The binder, a 74-residue minibinder, covered a surface of helices, strands and loops on a polymerase nucleotidyl transferase domain-containing protein from Rhodospirillales. Exposed hydrophobic side chains lay there among charged groups and accessible stretches of backbone. All structures and outcomes below came from computational prediction, and no binding was measured experimentally.

Target sequence: MRATVPPDLLDSVVAFFQPQRVILFGSRARGDDGADSDVDLLVVVDDDTPAEKVTLQAGYESRRSYRKAVDVIPVRDSVFRKKRNIVGTLSFSAAHDGVVVYERS

Starting binder: QKTQYDYVREAGLSSNVSLARLLEASDSPDEARELARREYDQLRRLMPEVAKMSEDEFASRIATAAERFLADNQ

Predicted starting complex, target first:
């Protein structure tokens, strides 16, 4: 089954973060839960991204117009590259079970 | 194999992606503690379990979770 992200949600997240990539992960990527499942997005950002944009508040602000359960999790590229090799991390889950839904040219 | 969710749960918090992210974003217990303090006001508004504890208690639990995760994975 192809996992999808509502285009307006993805556009809002991309406009907010200007990320390297956005990865859908968690239950939606695995197809485990139904249509009411949380949407989990790992947002890989450049290492020089200001600290206030690499926070839970920033994740919330990037999708504030979207009323359904969505978790937008920004991570720095260096953190993603390191942690994707460590079983049990969010980045590992995203890298191995996730679906890349946006990638910077 | 224990996940970041497992370490958060063992520190007495729910296994939630928002809390697991604090371990994802840190490379030391001190960094995790500082991040937890910085985000405490936002997290307490979103999560009743965080609201029932002080900032110091929350930051200490996250630091402990981070310490255990890092010890097992370094």
């Amino acid at each position: 089954m192809r996992a999808t992200v509502p285009p307006d949600l993805l556009d809002s997240v991309v406009a907010f973060f200007q990320p390297q990539r956005v990865i859908l992960f968690g239950s939606r990527a695995r197809g485990d839960d139904g249509a009411d499942s949380d949407v989990d997005l790992l947002v890989v950002v450049d290492d020089d991204t200001p600290a206030e944009k690499v926070t839970l508040q920033a994740g919330y602000e990037s999708r504030r117009s979207y009323r359904k359960a969505v978790d937008v999790i920004p991570v720095r590229d260096s953190v993603f590259r390191k942690k994707r090799n460590i079983v049990g991390t969010l980045s590992f889950s995203a890298a191995h079970d996730g679906v890349v839904v946006y990638e910077r040219s | 194999q224990k996940t970041q969710y497992d370490y958060v749960r063992e520190a007495g918090l729910s296994s939630n992606v928002s809390l697991a992210r604090l371990l994802e974003a840190s490379d030391s217990p001190d960094e995790a503690r500082e991040l937890a303090r910085r985000e405490y006001d936002q997290l307490r508004r979103l999560m009743p379990e965080v609201a029932k504890m002080s900032e110091d208690e929350f930051a200490s639990r996250i630091a402990t979770a981070a310490e255990r995760f890092l010890a097992d994975n370094q």

Each trial mutated the incumbent, the best binder up to that point, and was compared with it.

## Trial 1: position 26

Mutating serine 26 to asparagine ranked far lower. Ser26, in the loop after the binder's second helix, had formed a backbone hydrogen bond with target Lys83, which Asn26 only grazed. The larger side chain may have disturbed the loop, and the starting design remained the incumbent.

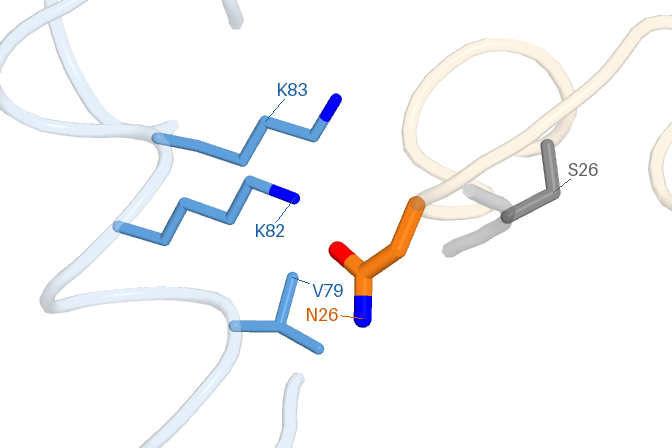
Serine 26 to asparagine near target Val79, Lys82 and Lys83, with the old side chain gray, the new one orange and target residues blue. Each close-up shows one of several predicted models, with close polar atoms joined by dashes; the text goes by what most predictions agree on, which may be fewer bonds.

## Trial 2: positions 39 and 42

Glutamate 39 to proline, combined with glutamine 42 to glutamate, was expected to hurt greatly. In the binder's third helix, Glu39 had rested against target Thr55 and Leu56 and hydrogen-bonded to the Leu56 backbone, while Gln42 lay against target Gln57. The variant could not be placed reliably and was dropped. Proline may have distorted the helix, but the two effects were not separated.

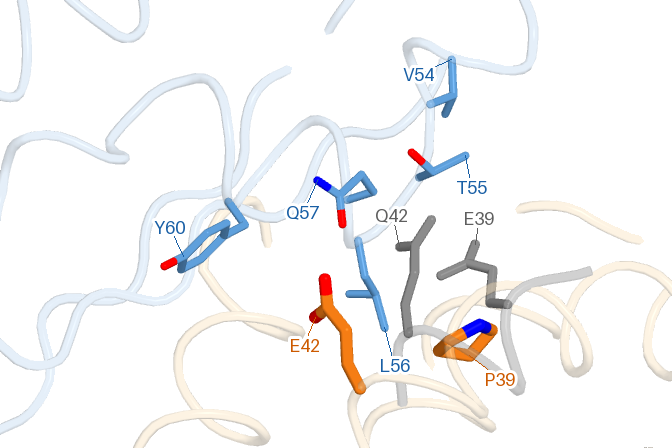
Glutamate 39 to proline and glutamine 42 to glutamate, overlaid on the earlier pose near target Thr55, Leu56 and Gln57.

## Trial 3: positions 21 and 24

Arginine 21 to threonine with glutamate 24 to serine ranked well below the incumbent. From the binder's second helix, Arg21 had covered target Thr55, Leu56 and Ile73 and hydrogen-bonded to the Val54 backbone. Binder Glu24 had lain against target Lys83 and Leu90, with hydrogen bonds to Lys83, Ser91 and the backbone of Leu90 and Ser91. The shorter replacements probably lacked that reach, and the pair, which gave no dependable pose, was discarded.

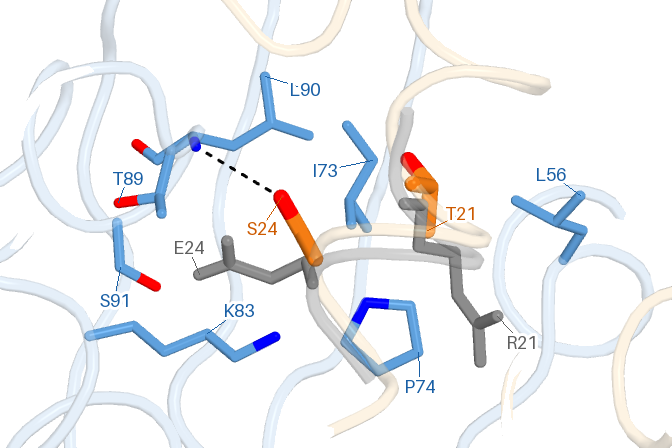
Arginine 21 to threonine and glutamate 24 to serine near target Leu56, Ile73, Lys83, Leu90 and Ser91.

## Trial 4: position 24

On its own, glutamate 24 to alanine ranked far lower. Alanine has no carboxylate to accept hydrogen bonds from target Leu90 and Ser91, and little bulk to set against Lys83. The binder's placement became uncertain, suggesting that Glu24 anchored it, and the glutamate was retained.

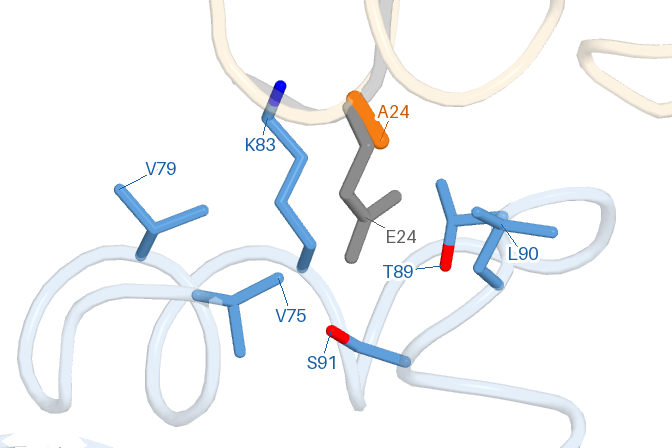
Glutamate 24 to alanine, overlaid on the earlier pose near target Lys83, Leu90 and Ser91.

## Trial 5: position 1

Glutamine 1 to serine ranked higher and became the incumbent. At the binder's N-terminus, Gln1 had leaned on target Val87, whereas Ser1 hardly reached it. Elsewhere, binder Val17 gained a hydrophobic contact with target Phe25. A small shift in seating may have helped, since the contacts at position 1 did not explain the gain.

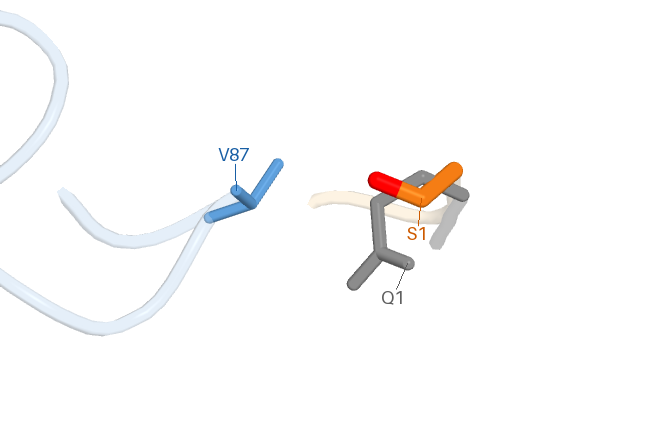
Glutamine 1 to serine beside target Val87.

## Trial 6: position 69

A large drop in rank followed phenylalanine 69 to proline. Phe69, in the binder's fifth helix, had rested on target Thr89, but Pro69 made no lasting contact. Binder Val17 and Ala20 also left target Phe25 and Leu90, respectively, and binder Arg21 lost its hydrogen bond to target Val54. Proline lacks the amide hydrogen that helices rely on and may have upset the fold, so Phe69 stayed.

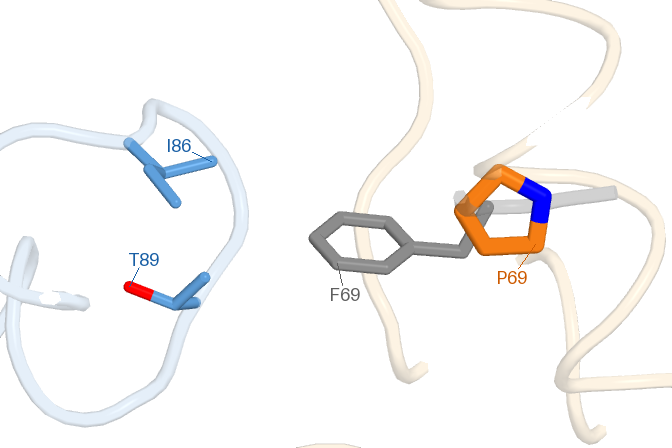
Phenylalanine 69 to proline near target Ile86 and Thr89.

## Trial 7: position 24

Glutamate 24 to alanine, now in the Ser1 background, was again expected to hurt severely. Without the glutamate's contacts to target Lys83, Leu90 and Ser91, no reliable pose emerged. Ser1 evidently did not compensate, and the incumbent stood.

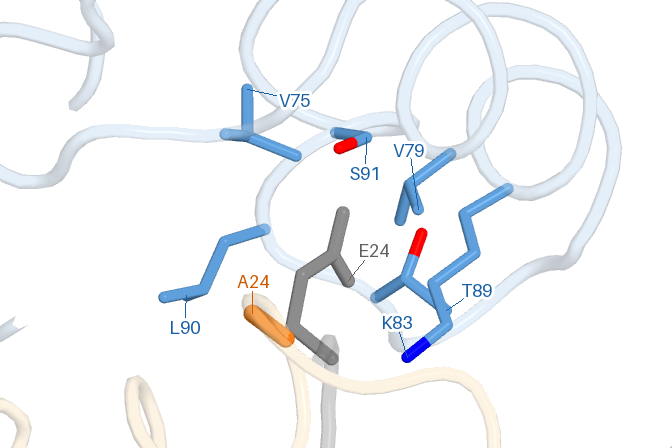
Glutamate 24 to alanine near target Lys83, Thr89, Leu90 and Ser91.

## Trial 8: position 26

Serine 26 to glutamine ranked much lower and was set aside. Gln26 preserved the backbone hydrogen bond to target Lys83. Binder Arg21 traded its hydrogen bond to target Val54 for contact with Leu90, which binder Ala20 left, and binder Glu39 gained a hydrogen bond to the target's Gln57 backbone. These shifts did not readily explain the drop, although both amides faring poorly suggested that the loop preferred a small residue.

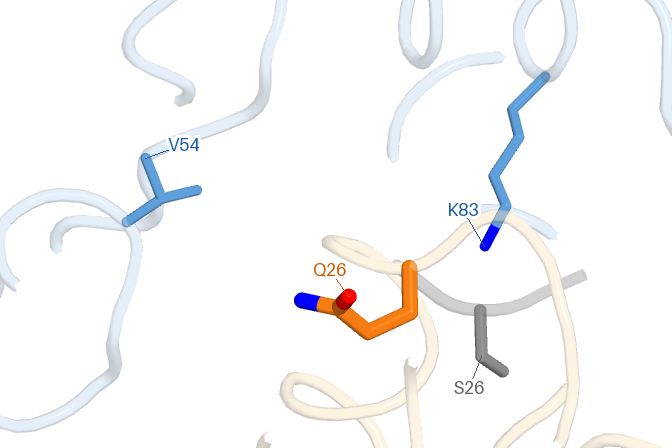
Serine 26 to glutamine near target Val54 and Lys83.

## Trial 9: position 69

Phenylalanine 69 to methionine left the ranking essentially unchanged and was not adopted. Met69 only brushed target Val87, Gly88 and Thr89, and the contacts of binder Val17 with target Phe25 and binder Arg21 with target Val54 disappeared. Because methionine suits helices, its tolerance suggested that proline's penalty came more from backbone distortion than from losing the ring.

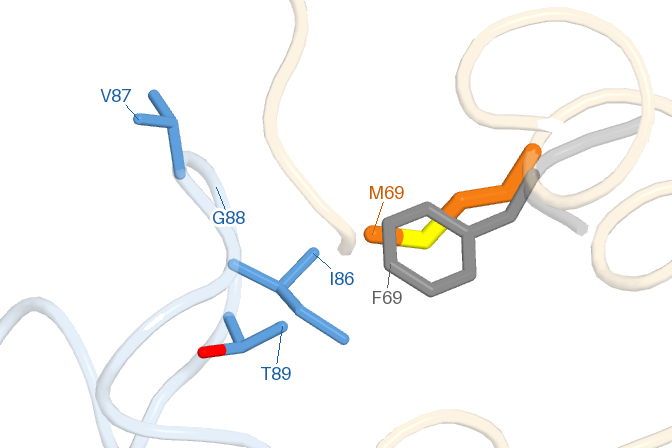
Phenylalanine 69 to methionine near target Ile86, Val87, Gly88 and Thr89.

## Trial 10: positions 24 and 27

Together, glutamate 24 to alanine and aspartate 27 to serine ranked far lower. The pair removed the Glu24 side chain and the salt bridges from binder loop residue Asp27 to target Lys82 and Lys83, leaving no trustworthy pose. Ala24 alone had done similar damage, so the contribution of Asp27 remained unknown. Neither mutation was kept.

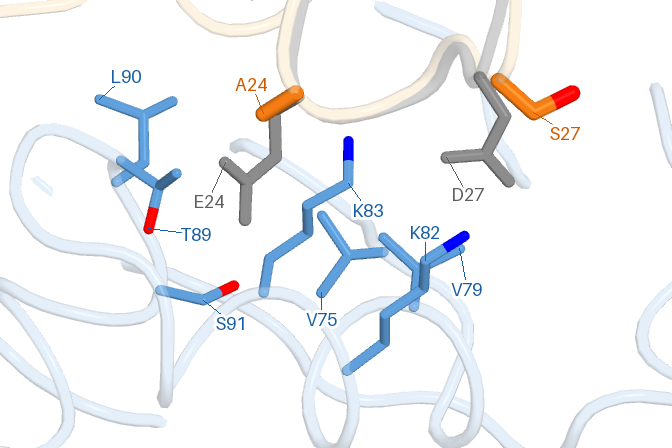
Glutamate 24 to alanine and aspartate 27 to serine, overlaid on the earlier pose near target Lys82, Lys83, Leu90 and Ser91.

## Trial 11: position 39

Glutamate 39 to arginine was expected to hurt substantially. Glu39 had fitted against target Thr55 and Leu56, probably accepting a hydrogen bond from the Leu56 backbone amide. Neither arginine nor the earlier proline has a side chain suited to that role, which may explain why both variants lacked a dependable pose. The incumbent held.

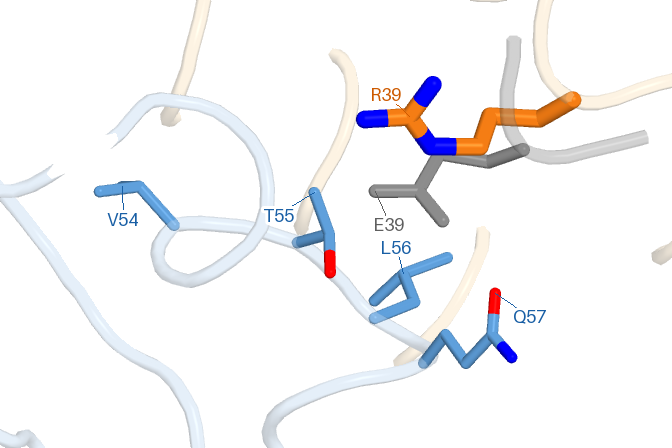
Glutamate 39 to arginine near target Val54, Thr55, Leu56 and Gln57.

## Trial 12: position 18

Serine 18 to lysine was expected to help and was carried forward. In the binder's second helix, Ser18 had contacted only target Leu56. Lys18 kept that contact and extended to form a salt bridge with Asp71 on a target strand. The charge pairing plausibly outweighed the lost contacts of binder Ala20 with target Leu90 and binder Gln42 with target Gln57.

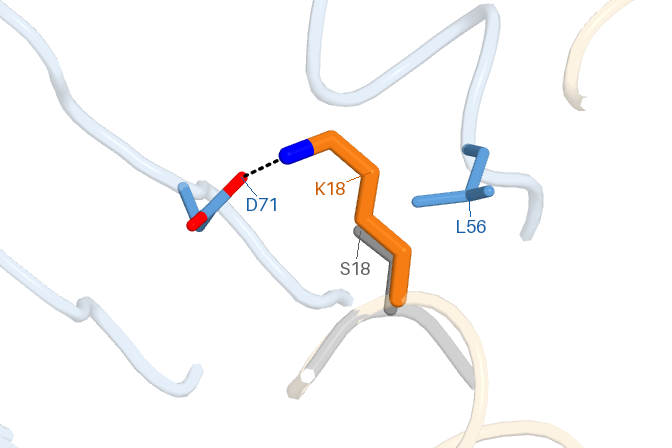
Serine 18 to lysine beside target Leu56 and Asp71.

## Trial 13: position 4

Glutamine 4 to tyrosine ranked about level with the incumbent, which was retained. In the binder's first helix, Tyr4 preserved the backbone pairing with target Gly88 and the contact with Thr89. It exchanged a hydrogen bond to the target's Leu90 backbone for packing on that residue and a hydrogen bond to Lys83. Binder Ala20 and Phe69 gained contacts while binder Arg21, Glu24 and Asn73 lost some, and these changes apparently balanced.

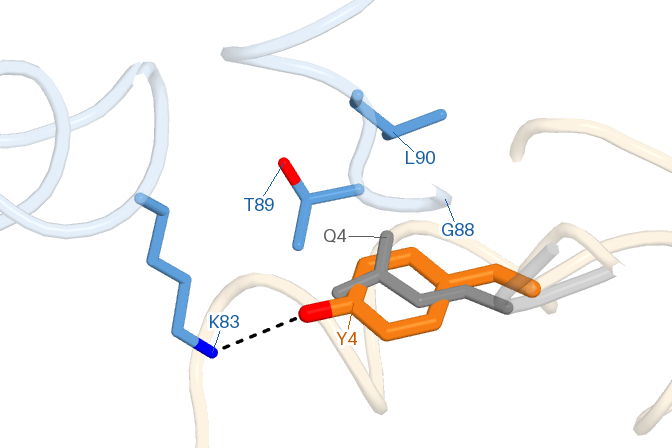
Glutamine 4 to tyrosine near target Lys83, Gly88, Thr89 and Leu90.

## Trial 14: positions 21 and 25

Arginine 21 to phenylalanine with alanine 25 to asparagine ranked higher, and both entered the incumbent. Phe21 gave up the hydrogen bond to target Val54 but covered Thr55, Leu56, Ile73 and now Pro74, a largely nonpolar patch suited to an aromatic ring. One turn along the helix, Asn25 lightly touched target Val54, Pro74, Val75, Arg76 and Lys83, where Ala25 had made no persistent contact. Binder Lys18 also settled against target Asp71, and binder Ala20 returned to target Leu90. Neither mutation was tested alone, so the gain belonged to the pair.

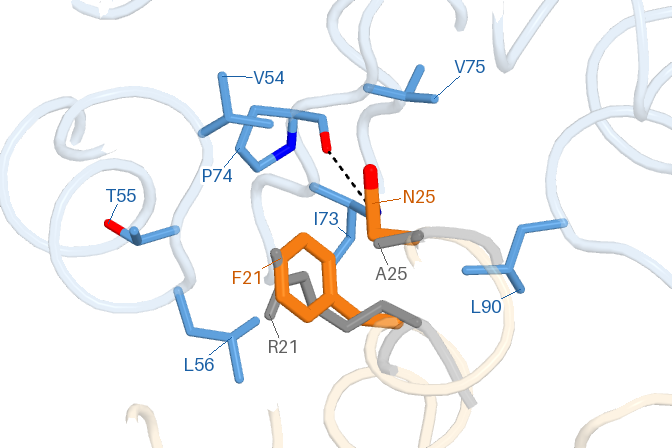
Arginine 21 to phenylalanine and alanine 25 to asparagine near target Val54, Thr55, Leu56, Ile73 and Pro74.

## Trial 15: positions 17 and 42

Valine 17 to isoleucine plus glutamine 42 to phenylalanine was expected neither to help nor to hurt. Ile17, in the binder's second helix, kept valine's contacts with target Phe25, Asp71, Ile73 and Leu90 and added Asp40. Phe42 lost a hydrogen bond to target Gln57 but spread across Leu56, Gln57 and Tyr60. Binder Ser1 gained packing on target Val87, while binder Lys18 lost packing on target Asp71. Broader coverage brought no net benefit, and the pair was not kept.

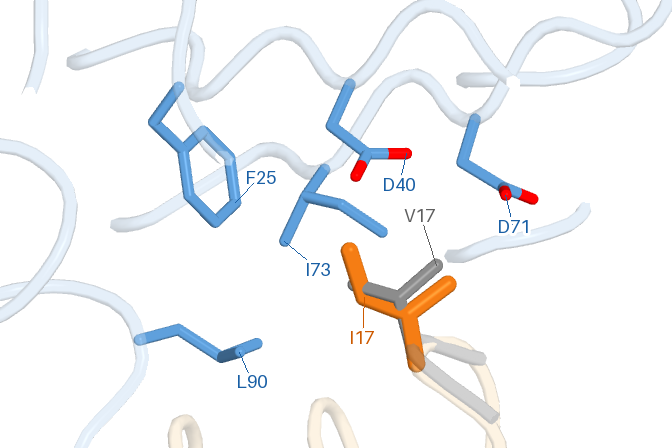
Valine 17 to isoleucine, from the variant also carrying glutamine 42 to phenylalanine, near target Phe25, Asp40, Asp71, Ile73 and Leu90.

## Trial 16: position 17

Valine 17 to isoleucine alone ranked about the same as the incumbent and did not replace it. Ile17 again reached target Asp40, while binder Lys18 lost packing on target Asp71 and binder Gln42 lost its hydrogen bond to target Gln57. An extra methyl group probably gained little beside a carboxylate. The result also implied that Phe42 had been roughly neutral.

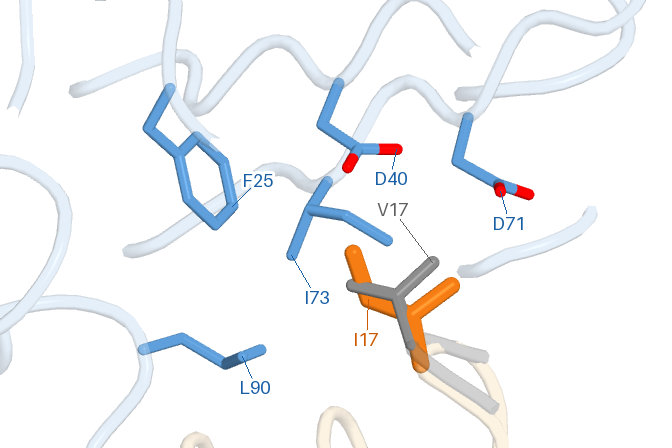
Valine 17 to isoleucine near target Phe25, Asp40, Asp71, Ile73 and Leu90.

## The resulting design

The best design came from trial 14 and carried Ser1, Lys18, Phe21 and Asn25. It ranked far higher than the start, and its interface was predicted with confidence.

Final binder: SKTQYDYVREAGLSSNVKLAFLLENSDSPDEARELARREYDQLRRLMPEVAKMSEDEFASRIATAAERFLADNQ

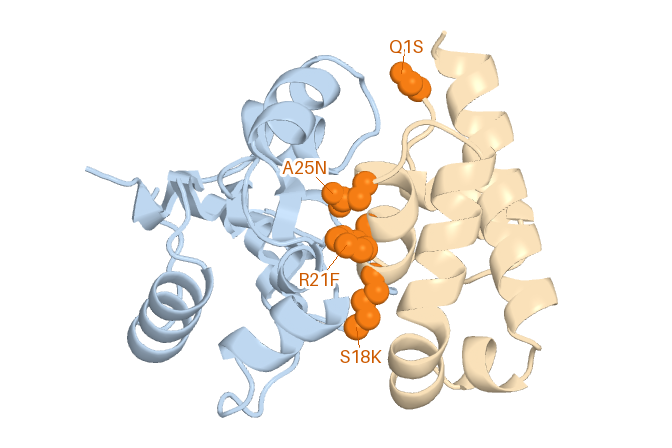
The final complex, with the target pale blue, the binder pale orange and side chains that differ from the start as orange spheres.

The predictions favored glutamates at binder positions 24 and 39, hydrogen-bonding to the target backbone at Leu90 and Ser91 and at Leu56, respectively. They also favored lysine at 18 opposite target Asp71, and phenylalanine at 21 over target Leu56, Ile73 and Pro74, tested only alongside Asn25. Serine was preferred at binder positions 1 and 26. Binder Asp27 complemented target Lys82 and Lys83, although its value was never isolated.

Some positions allowed a choice: valine or isoleucine at binder position 17, glutamine or tyrosine at 4, phenylalanine or methionine at 69, and apparently glutamine or phenylalanine at 42. The predictions argued against shortening binder Glu24, reversing the charge at 39, placing larger amides at 26 and introducing proline into the contacting helices.